The target was a DUF4296 domain-containing protein from Cytophagia.

Target sequence: MSLFILACSNEKKPERLLSEAEMTRVIIEIYINEERINRMNLRRDSAEKIFSLAKPIIFEKIGVSDTLFRESLTYYAANPVALEKIYAVVVDSLNLMEQRLTVKPEEVQ

Starting binder sequence: RRRAQEEALRNLFEEFIDRYEAKGDDDDDEYERARRMFRLVIRLYLFFGGDDEDLFEAFVNFLRYLLEAAQ

Computed backbone of the complex, before any changes:
Amino acid sequence: MSLFILACSNEKKPERLLSEAEMTRVIIEIYINEERINRMNLRRDSAEKIFSLAKPIIFEKIGVSDTLFRESLTYYAANPVALEKIYAVVVDSLNLMEQRLTVKPEEVQ
Amino acid sequence: RRRAQEEALRNLFEEFIDRYEAKGDDDDDEYERARRMFRLVIRLYLFFGGDDEDLFEAFVNFLRYLLEAAQ
């Protein structure tokens, strides 16, 4: 019992951490943009280029740093109960949005 | 490298499907919710292009956590 292991855990925590609500919002926005690109039915290399260009635009629009989001995501993934809670809200939100769109056919795009 | 990561994630998803099928069907809503969660996690990692080994390991560990919950 000679070592204080708590210090190593604190070293992995980012200086600023996105809240669970902010994580949920960013993940949903990424999903929506991916779906828009996927519906274009592009060849893989074209789709990868468009995803690459879209990524900074998504984070700029949201007002969240790509780096901060990735650091927060790594933290939450190491805390699986918290990340599962985030994804539970993501799944429920997406299911609800899709239910509200049931009147409109999915032929657009 | 990227292809190896994609294959590993696909194998985990297939294992998740196999576990739910072996368990029997019964709760379709819970199954579909868990299945969607699993797929969304994989898609998010792939969105970042697979250049972060620490993030990859963290996502694999999280997916294994979800697999254990699928029992």

All structures were computer models, and effects on binding were predicted by evaluating their interfaces, not measured.

## Mutant 1

M37F/F48L/F62W was predicted to impair binding relative to the starting binder, which remained the incumbent. Binder F37 kept methionine's contact with target Y87 but lost E84 and A88, while W62 traded target E84 for Y87. L48 preserved the old packing and added a backbone hydrogen bond to target K55, so the enlarged side chains seemed the likelier problem.

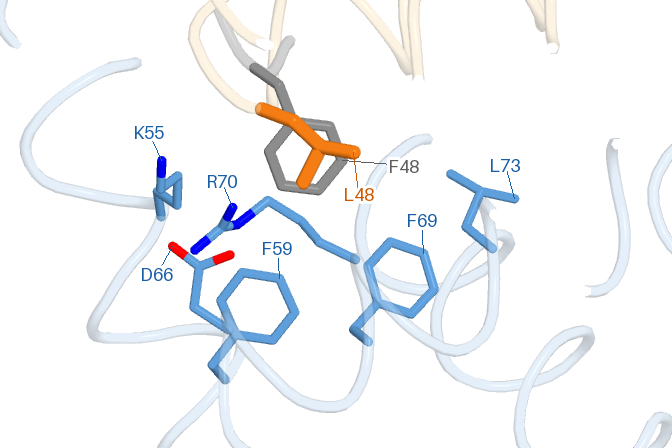
F48L beside target F59, F69 and R70, with the old side chain gray, the new one orange and target residues blue. The close-ups each come from a single predicted structure, whose polar contacts are dashed; only those that persist from model to model count as bonds in the text.

## Mutant 2

V41F/L44I/F62V brought a large predicted loss. The original residues had covered a hydrophobic surface including target I27, I30, F69, L83 and Y87. The mutant could not be placed reliably, leaving its contacts unknown.

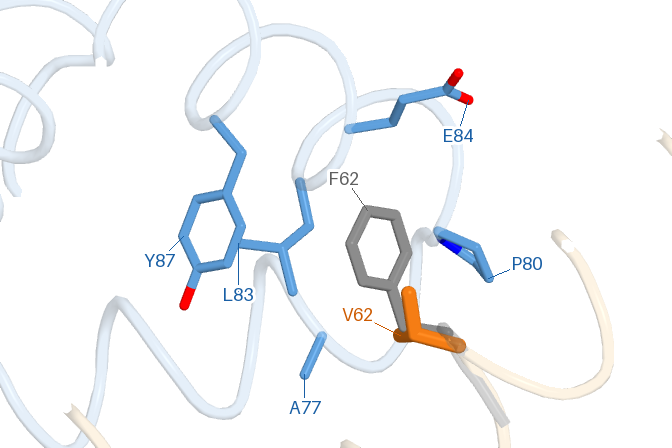
F62V near target P80, L83 and E84.

## Mutant 3

R36K/R43L/F62L was expected to hurt binding greatly. Binder K36 still reached target N95 and E98, but not Y31, V91 or L94. L43 gained nonpolar contacts at the cost of salt bridges to target E34 and E35, and L62 retained only target L83.

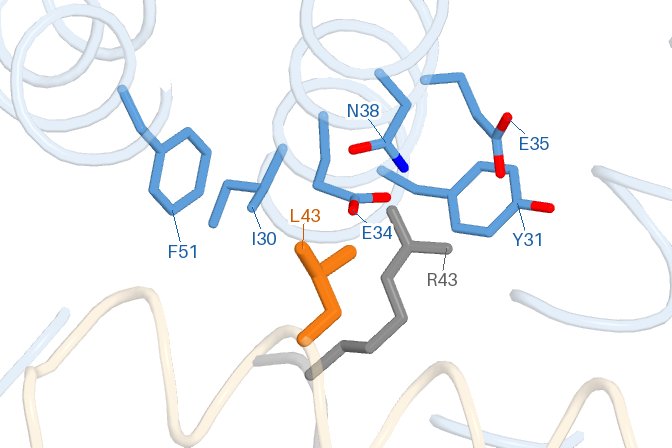
R43L among target Y31, E34, E35 and F51.

## Mutant 4

For R33S/R43M/L55S, the predicted loss was large. Removing the two arginines broke salt bridges to target D92, E34 and E35, and the small, polar S55 gave up leucine's packing against target L73 and T74.

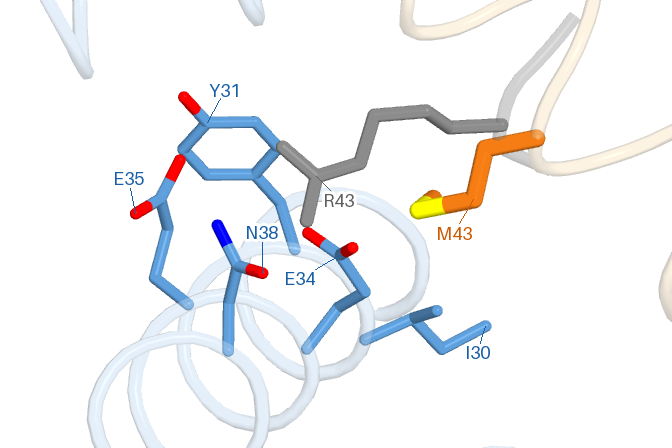
R43M facing target E34 and E35.

## Mutant 5

M37T/L44Y/F62A was predicted to impair binding severely. No dependable bound arrangement emerged. Shrinking two packing residues while putting a bulky phenol where leucine had met target I27, I30 and F69 may have spoiled the fit.

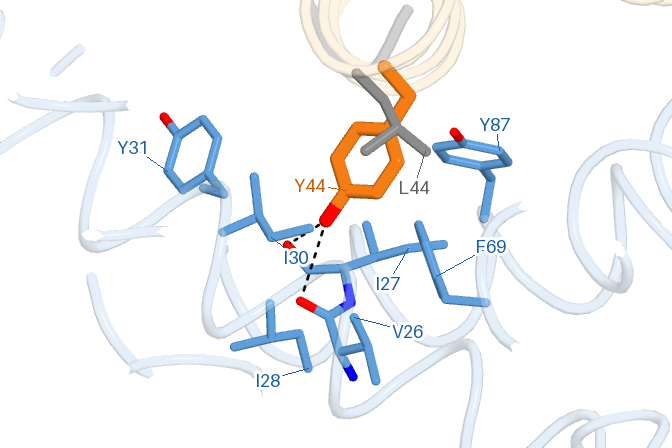
L44Y amid target I27, I30 and F69.

## Mutant 6

R43Y/D52Q/L66I gave a large predicted loss. Binder Y43 hydrogen-bonded to target E35 and N38 but could not form arginine's salt bridges, and Q52, in the loop, lost the bridge to target R70. I66 still met target E84, which pointed to lost charge pairing as the cause.

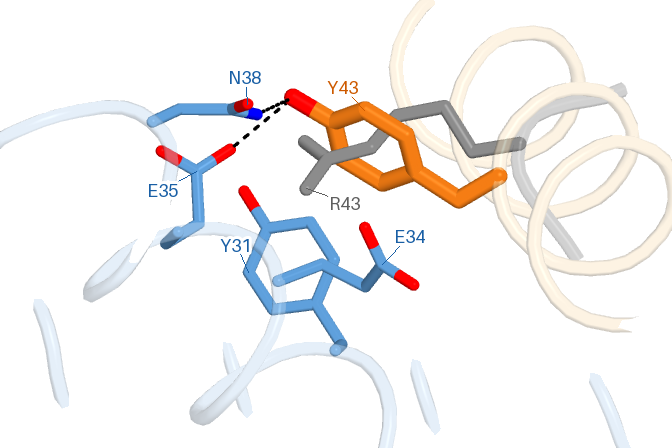
R43Y beside target Y31, E35 and N38.

## Mutant 7

R33K/A34Y/F59I was expected to help binding and became the incumbent. On the binder's second helix, K33 kept the salt bridge to target D92 and added packing against A88 and V91. Y34 lay against target E84 and hydrogen-bonded to it, where alanine had made no lasting contact. These additions presumably outweighed the contact with target L73 that I59 gave up.

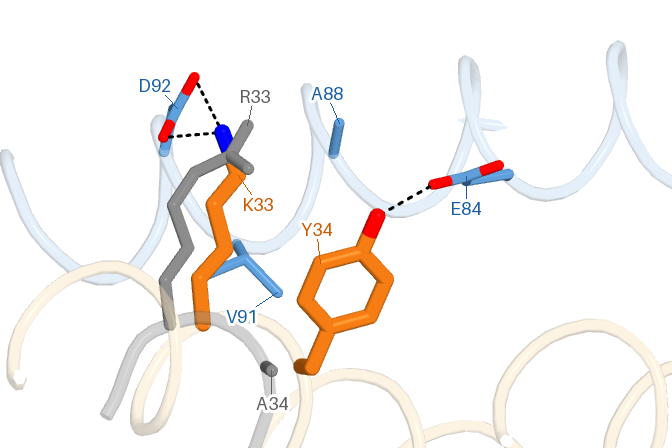
R33K and A34Y with target E84, A88, V91 and D92.

## Mutant 8

K33L/R36Q/R43E was expected to hurt binding. Binder L33 and Q36 touched only target V91, forfeiting the salt bridges to D92 and E98. E43 brought a negative charge close to target E34, probably turning attraction into repulsion.

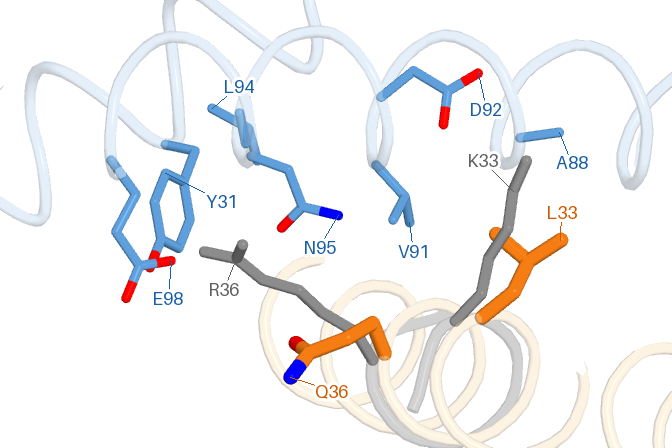
R36Q and K33L near target V91, D92 and E98.

## Mutant 9

E21A/L44R/F48L left predicted binding about the same and was not kept. Binder R44 lost target L73 but formed a salt bridge to E34 while still lying against I27, I30 and F69. L48 exchanged packing against target R70 for a backbone hydrogen bond to K55, and position 21 stayed off the interface. The trades may have cancelled.

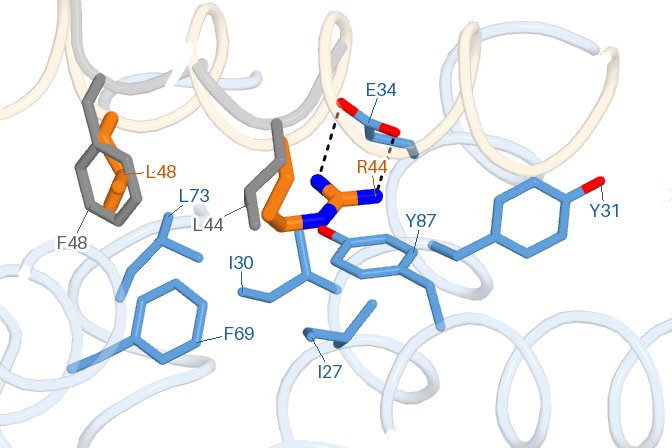
L44R and F48L among target I30, E34 and F69.

## Mutant 10

A large predicted loss followed R36I/F48H/F62E. The modelled complex was too uncertain to assign contacts. Isoleucine could not have reproduced arginine's polar bonds, however, and glutamate seemed ill suited to the site formed by target P80, L83 and E84.

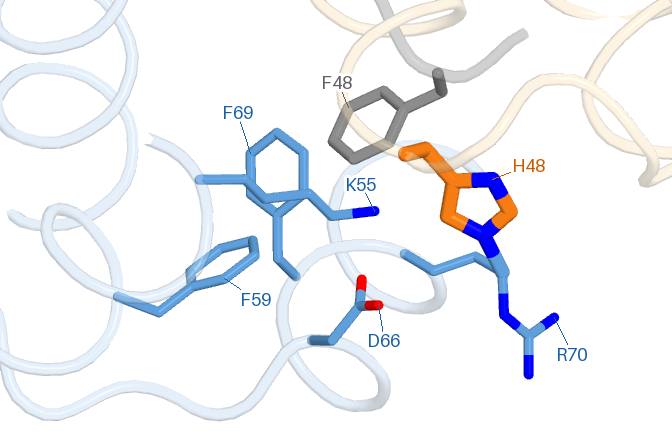
F48H near target F59, F69 and R70.

## Mutant 11

R2K/M37I/F56L was predicted to impair binding. Of these binder positions, only 37 consistently touched the target, and isoleucine there kept target Y87 but lost E84 and A88. The shorter, branched side chain may have lacked methionine's reach.

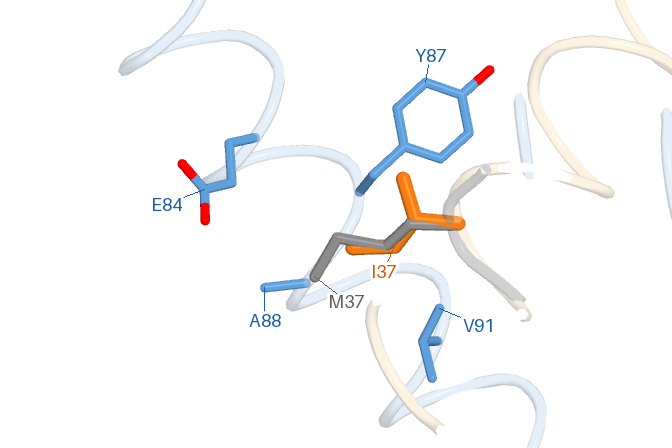
M37I beside target E84, Y87 and A88.

## Mutant 12

K33W/L40R/F62L was expected to hurt binding badly, and yielded no trustworthy placement. It removed the charged partner of target D92, shrank binder F62 and put a charge where L40 had nestled among target Y31, Y87 and L94. Any of these could have contributed.

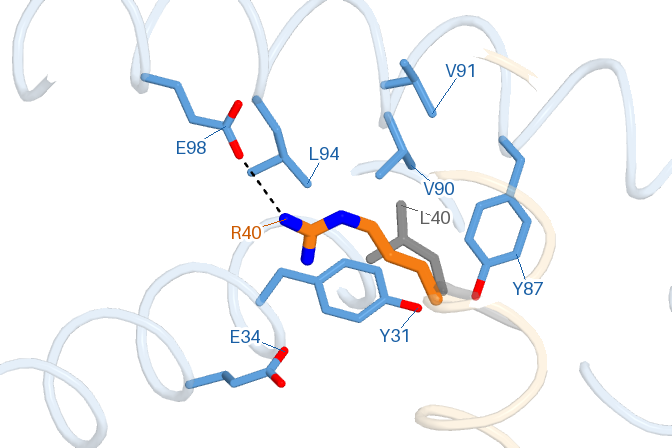
L40R amid target Y31, Y87 and L94.

## Mutant 13

Y34L/R43L/F47M produced a predicted loss. Binder L34 no longer engaged target E84, and L43 lacked the salt bridges to target E34 and E35. M47 picked up target Y31 and F51 but let go of K55 and F59.

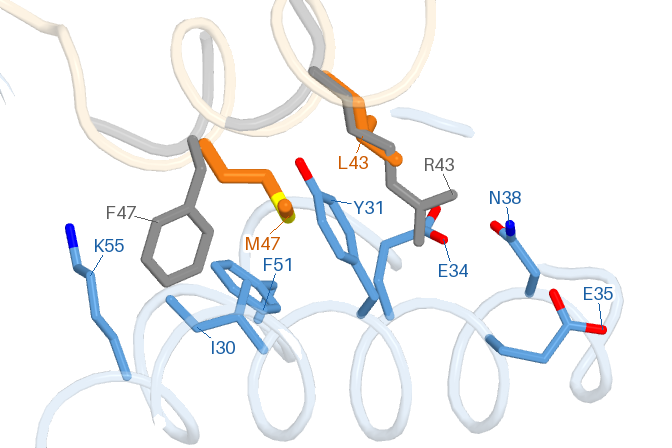
F47M and R43L with target E34, E35, F51 and K55.

## Mutant 14

L44W/L55S/A58W was predicted to impair binding. Binder W58 gained packing against target L73, A77 and L83, but W44 lost target I27 and I30, and S55 lost target L73 and T74. Nearby binder F47 also shed contacts, suggesting that added bulk disturbed the fit.

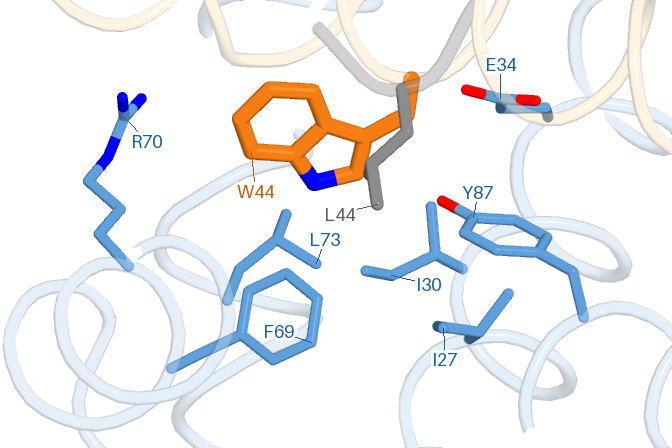
L44W among target I27, I30, F69 and L73.

## Mutant 15

E32R/L44R/F48L brought a predicted gain and became the incumbent. Binder R44 gave up target I27 and L73, stayed against I30 and F69, and paired with E34, a dual role suited to arginine's aliphatic stem and charged tip. L48 made backbone hydrogen bonds to target K55 and R70, and binder I59 picked up target L73.

Mutant 9 had carried L44R/F48L without benefit, and R32 made no persistent contact, so the contacts did not clearly explain the difference. A more positive binder may have better complemented this acidic face of the target.

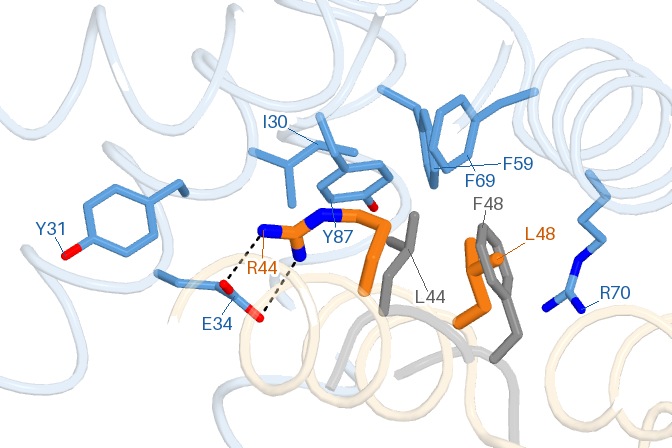
L44R and F48L with target I30, E34, F69 and R70.

## Mutant 16

F13L/I17E/A22D made little difference to predicted binding and was set aside. All three positions lay on the binder's first helix and did not engage the target before or after substitution.

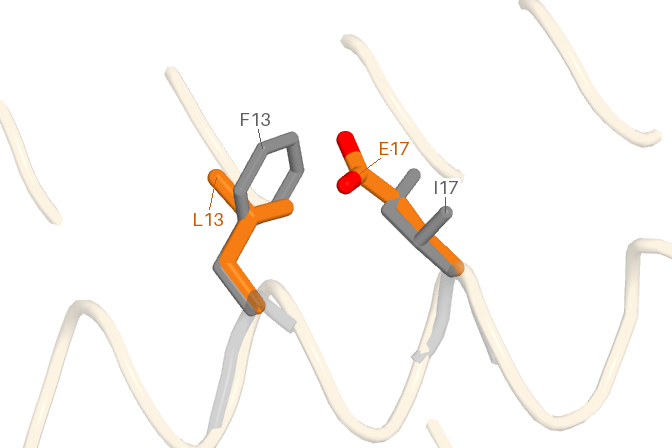
F13L and I17E, with no target residue near enough to draw.

## Mutant 17

R1N/D25N/D54E was predicted to improve binding and became the incumbent. On the binder's third helix, E54, a methylene longer than aspartate, reached target T74, while N1 and N25 remained off the interface. This modest contact may have helped, but its effect was not isolated.

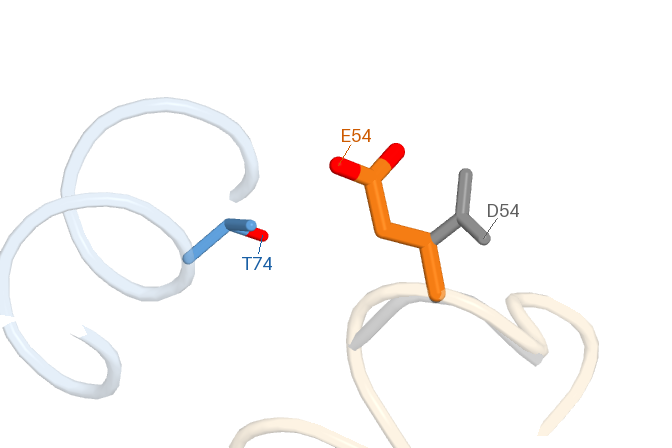
D54E beside target T74.

## Mutant 18

With R2K/D18R/Y65F, predicted binding was essentially unchanged, and the incumbent stayed. Binder F65 lost the hydrogen bond to target E84 but still packed against P80, V81 and E84, suggesting that the ring mattered more than the hydroxyl. Positions 2 and 18 remained out of contact.

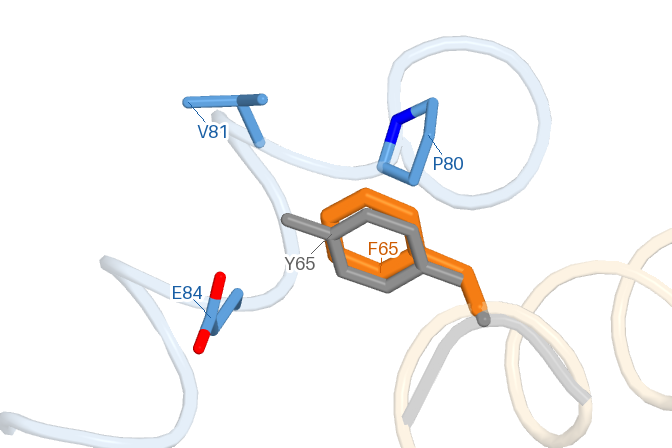
Y65F against target P80, V81 and E84.

## Mutant 19

Y34A/V41Y/F62V was expected to hurt binding greatly. Binder A34 and V62 both lost target E84, and Y65 stopped packing against it. New contacts, including Y41 with target L83 and M37 with target E84, apparently did not compensate.

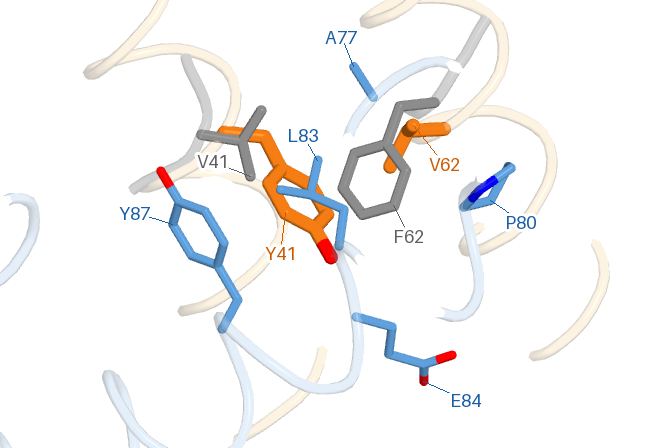
F62V and V41Y near target L83, E84 and Y87.

## What the predictions favored

The best design was mutant 17, which had accumulated R1N/D25N/E32R/R33K/A34Y/L44R/F48L/D54E/F59I. Its interface was modelled with confidence, and its predicted gain over the start was large.

Final binder sequence: NRRAQEEALRNLFEEFIDRYEAKGNDDDDEYRKYRRMFRLVIRRYLFLGGDDEELFEAIVNFLRYLLEAAQ

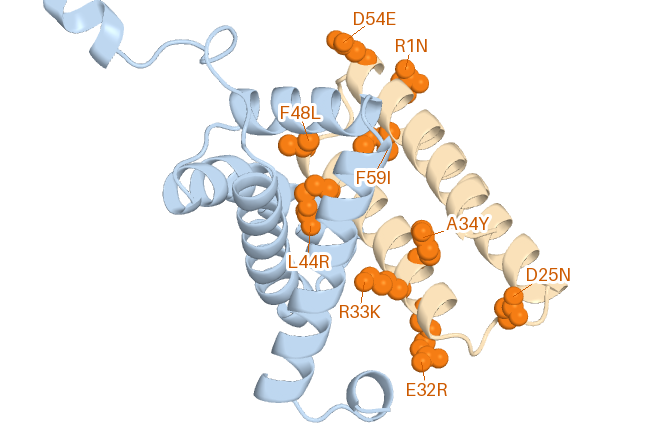
The final complex, with the target pale blue, the binder pale orange and side chains that differ from the start as orange spheres.

The predictions favored a hydrophobic center bordered by complementary charges, although substitutions always came in groups, so individual preferences remained inferences. The binder's second helix offered long, basic side chains to the target's acids: K33 to D92, R36 to E98, R43 to E34 and E35, and R44 to E34. Binder Y34 hydrogen-bonded to target E84, and the acidic D52 paired with target R70.

Packing called for aliphatic side chains at binder M37, L40 and V41 around target Y87, and at L55 and I59 against target L73. The binder's hydrophobic F47 and L48 covered target F59, and its aromatic F62 and Y65 met target P80.

Every mutant that replaced binder R36, M37, R43 or F62 carried a predicted loss, as did those with an aromatic residue at 41 or 44, arginine at 40 or serine at 55. The predicted gains came from keeping the existing salt bridges and most of the packing while adding contacts around them.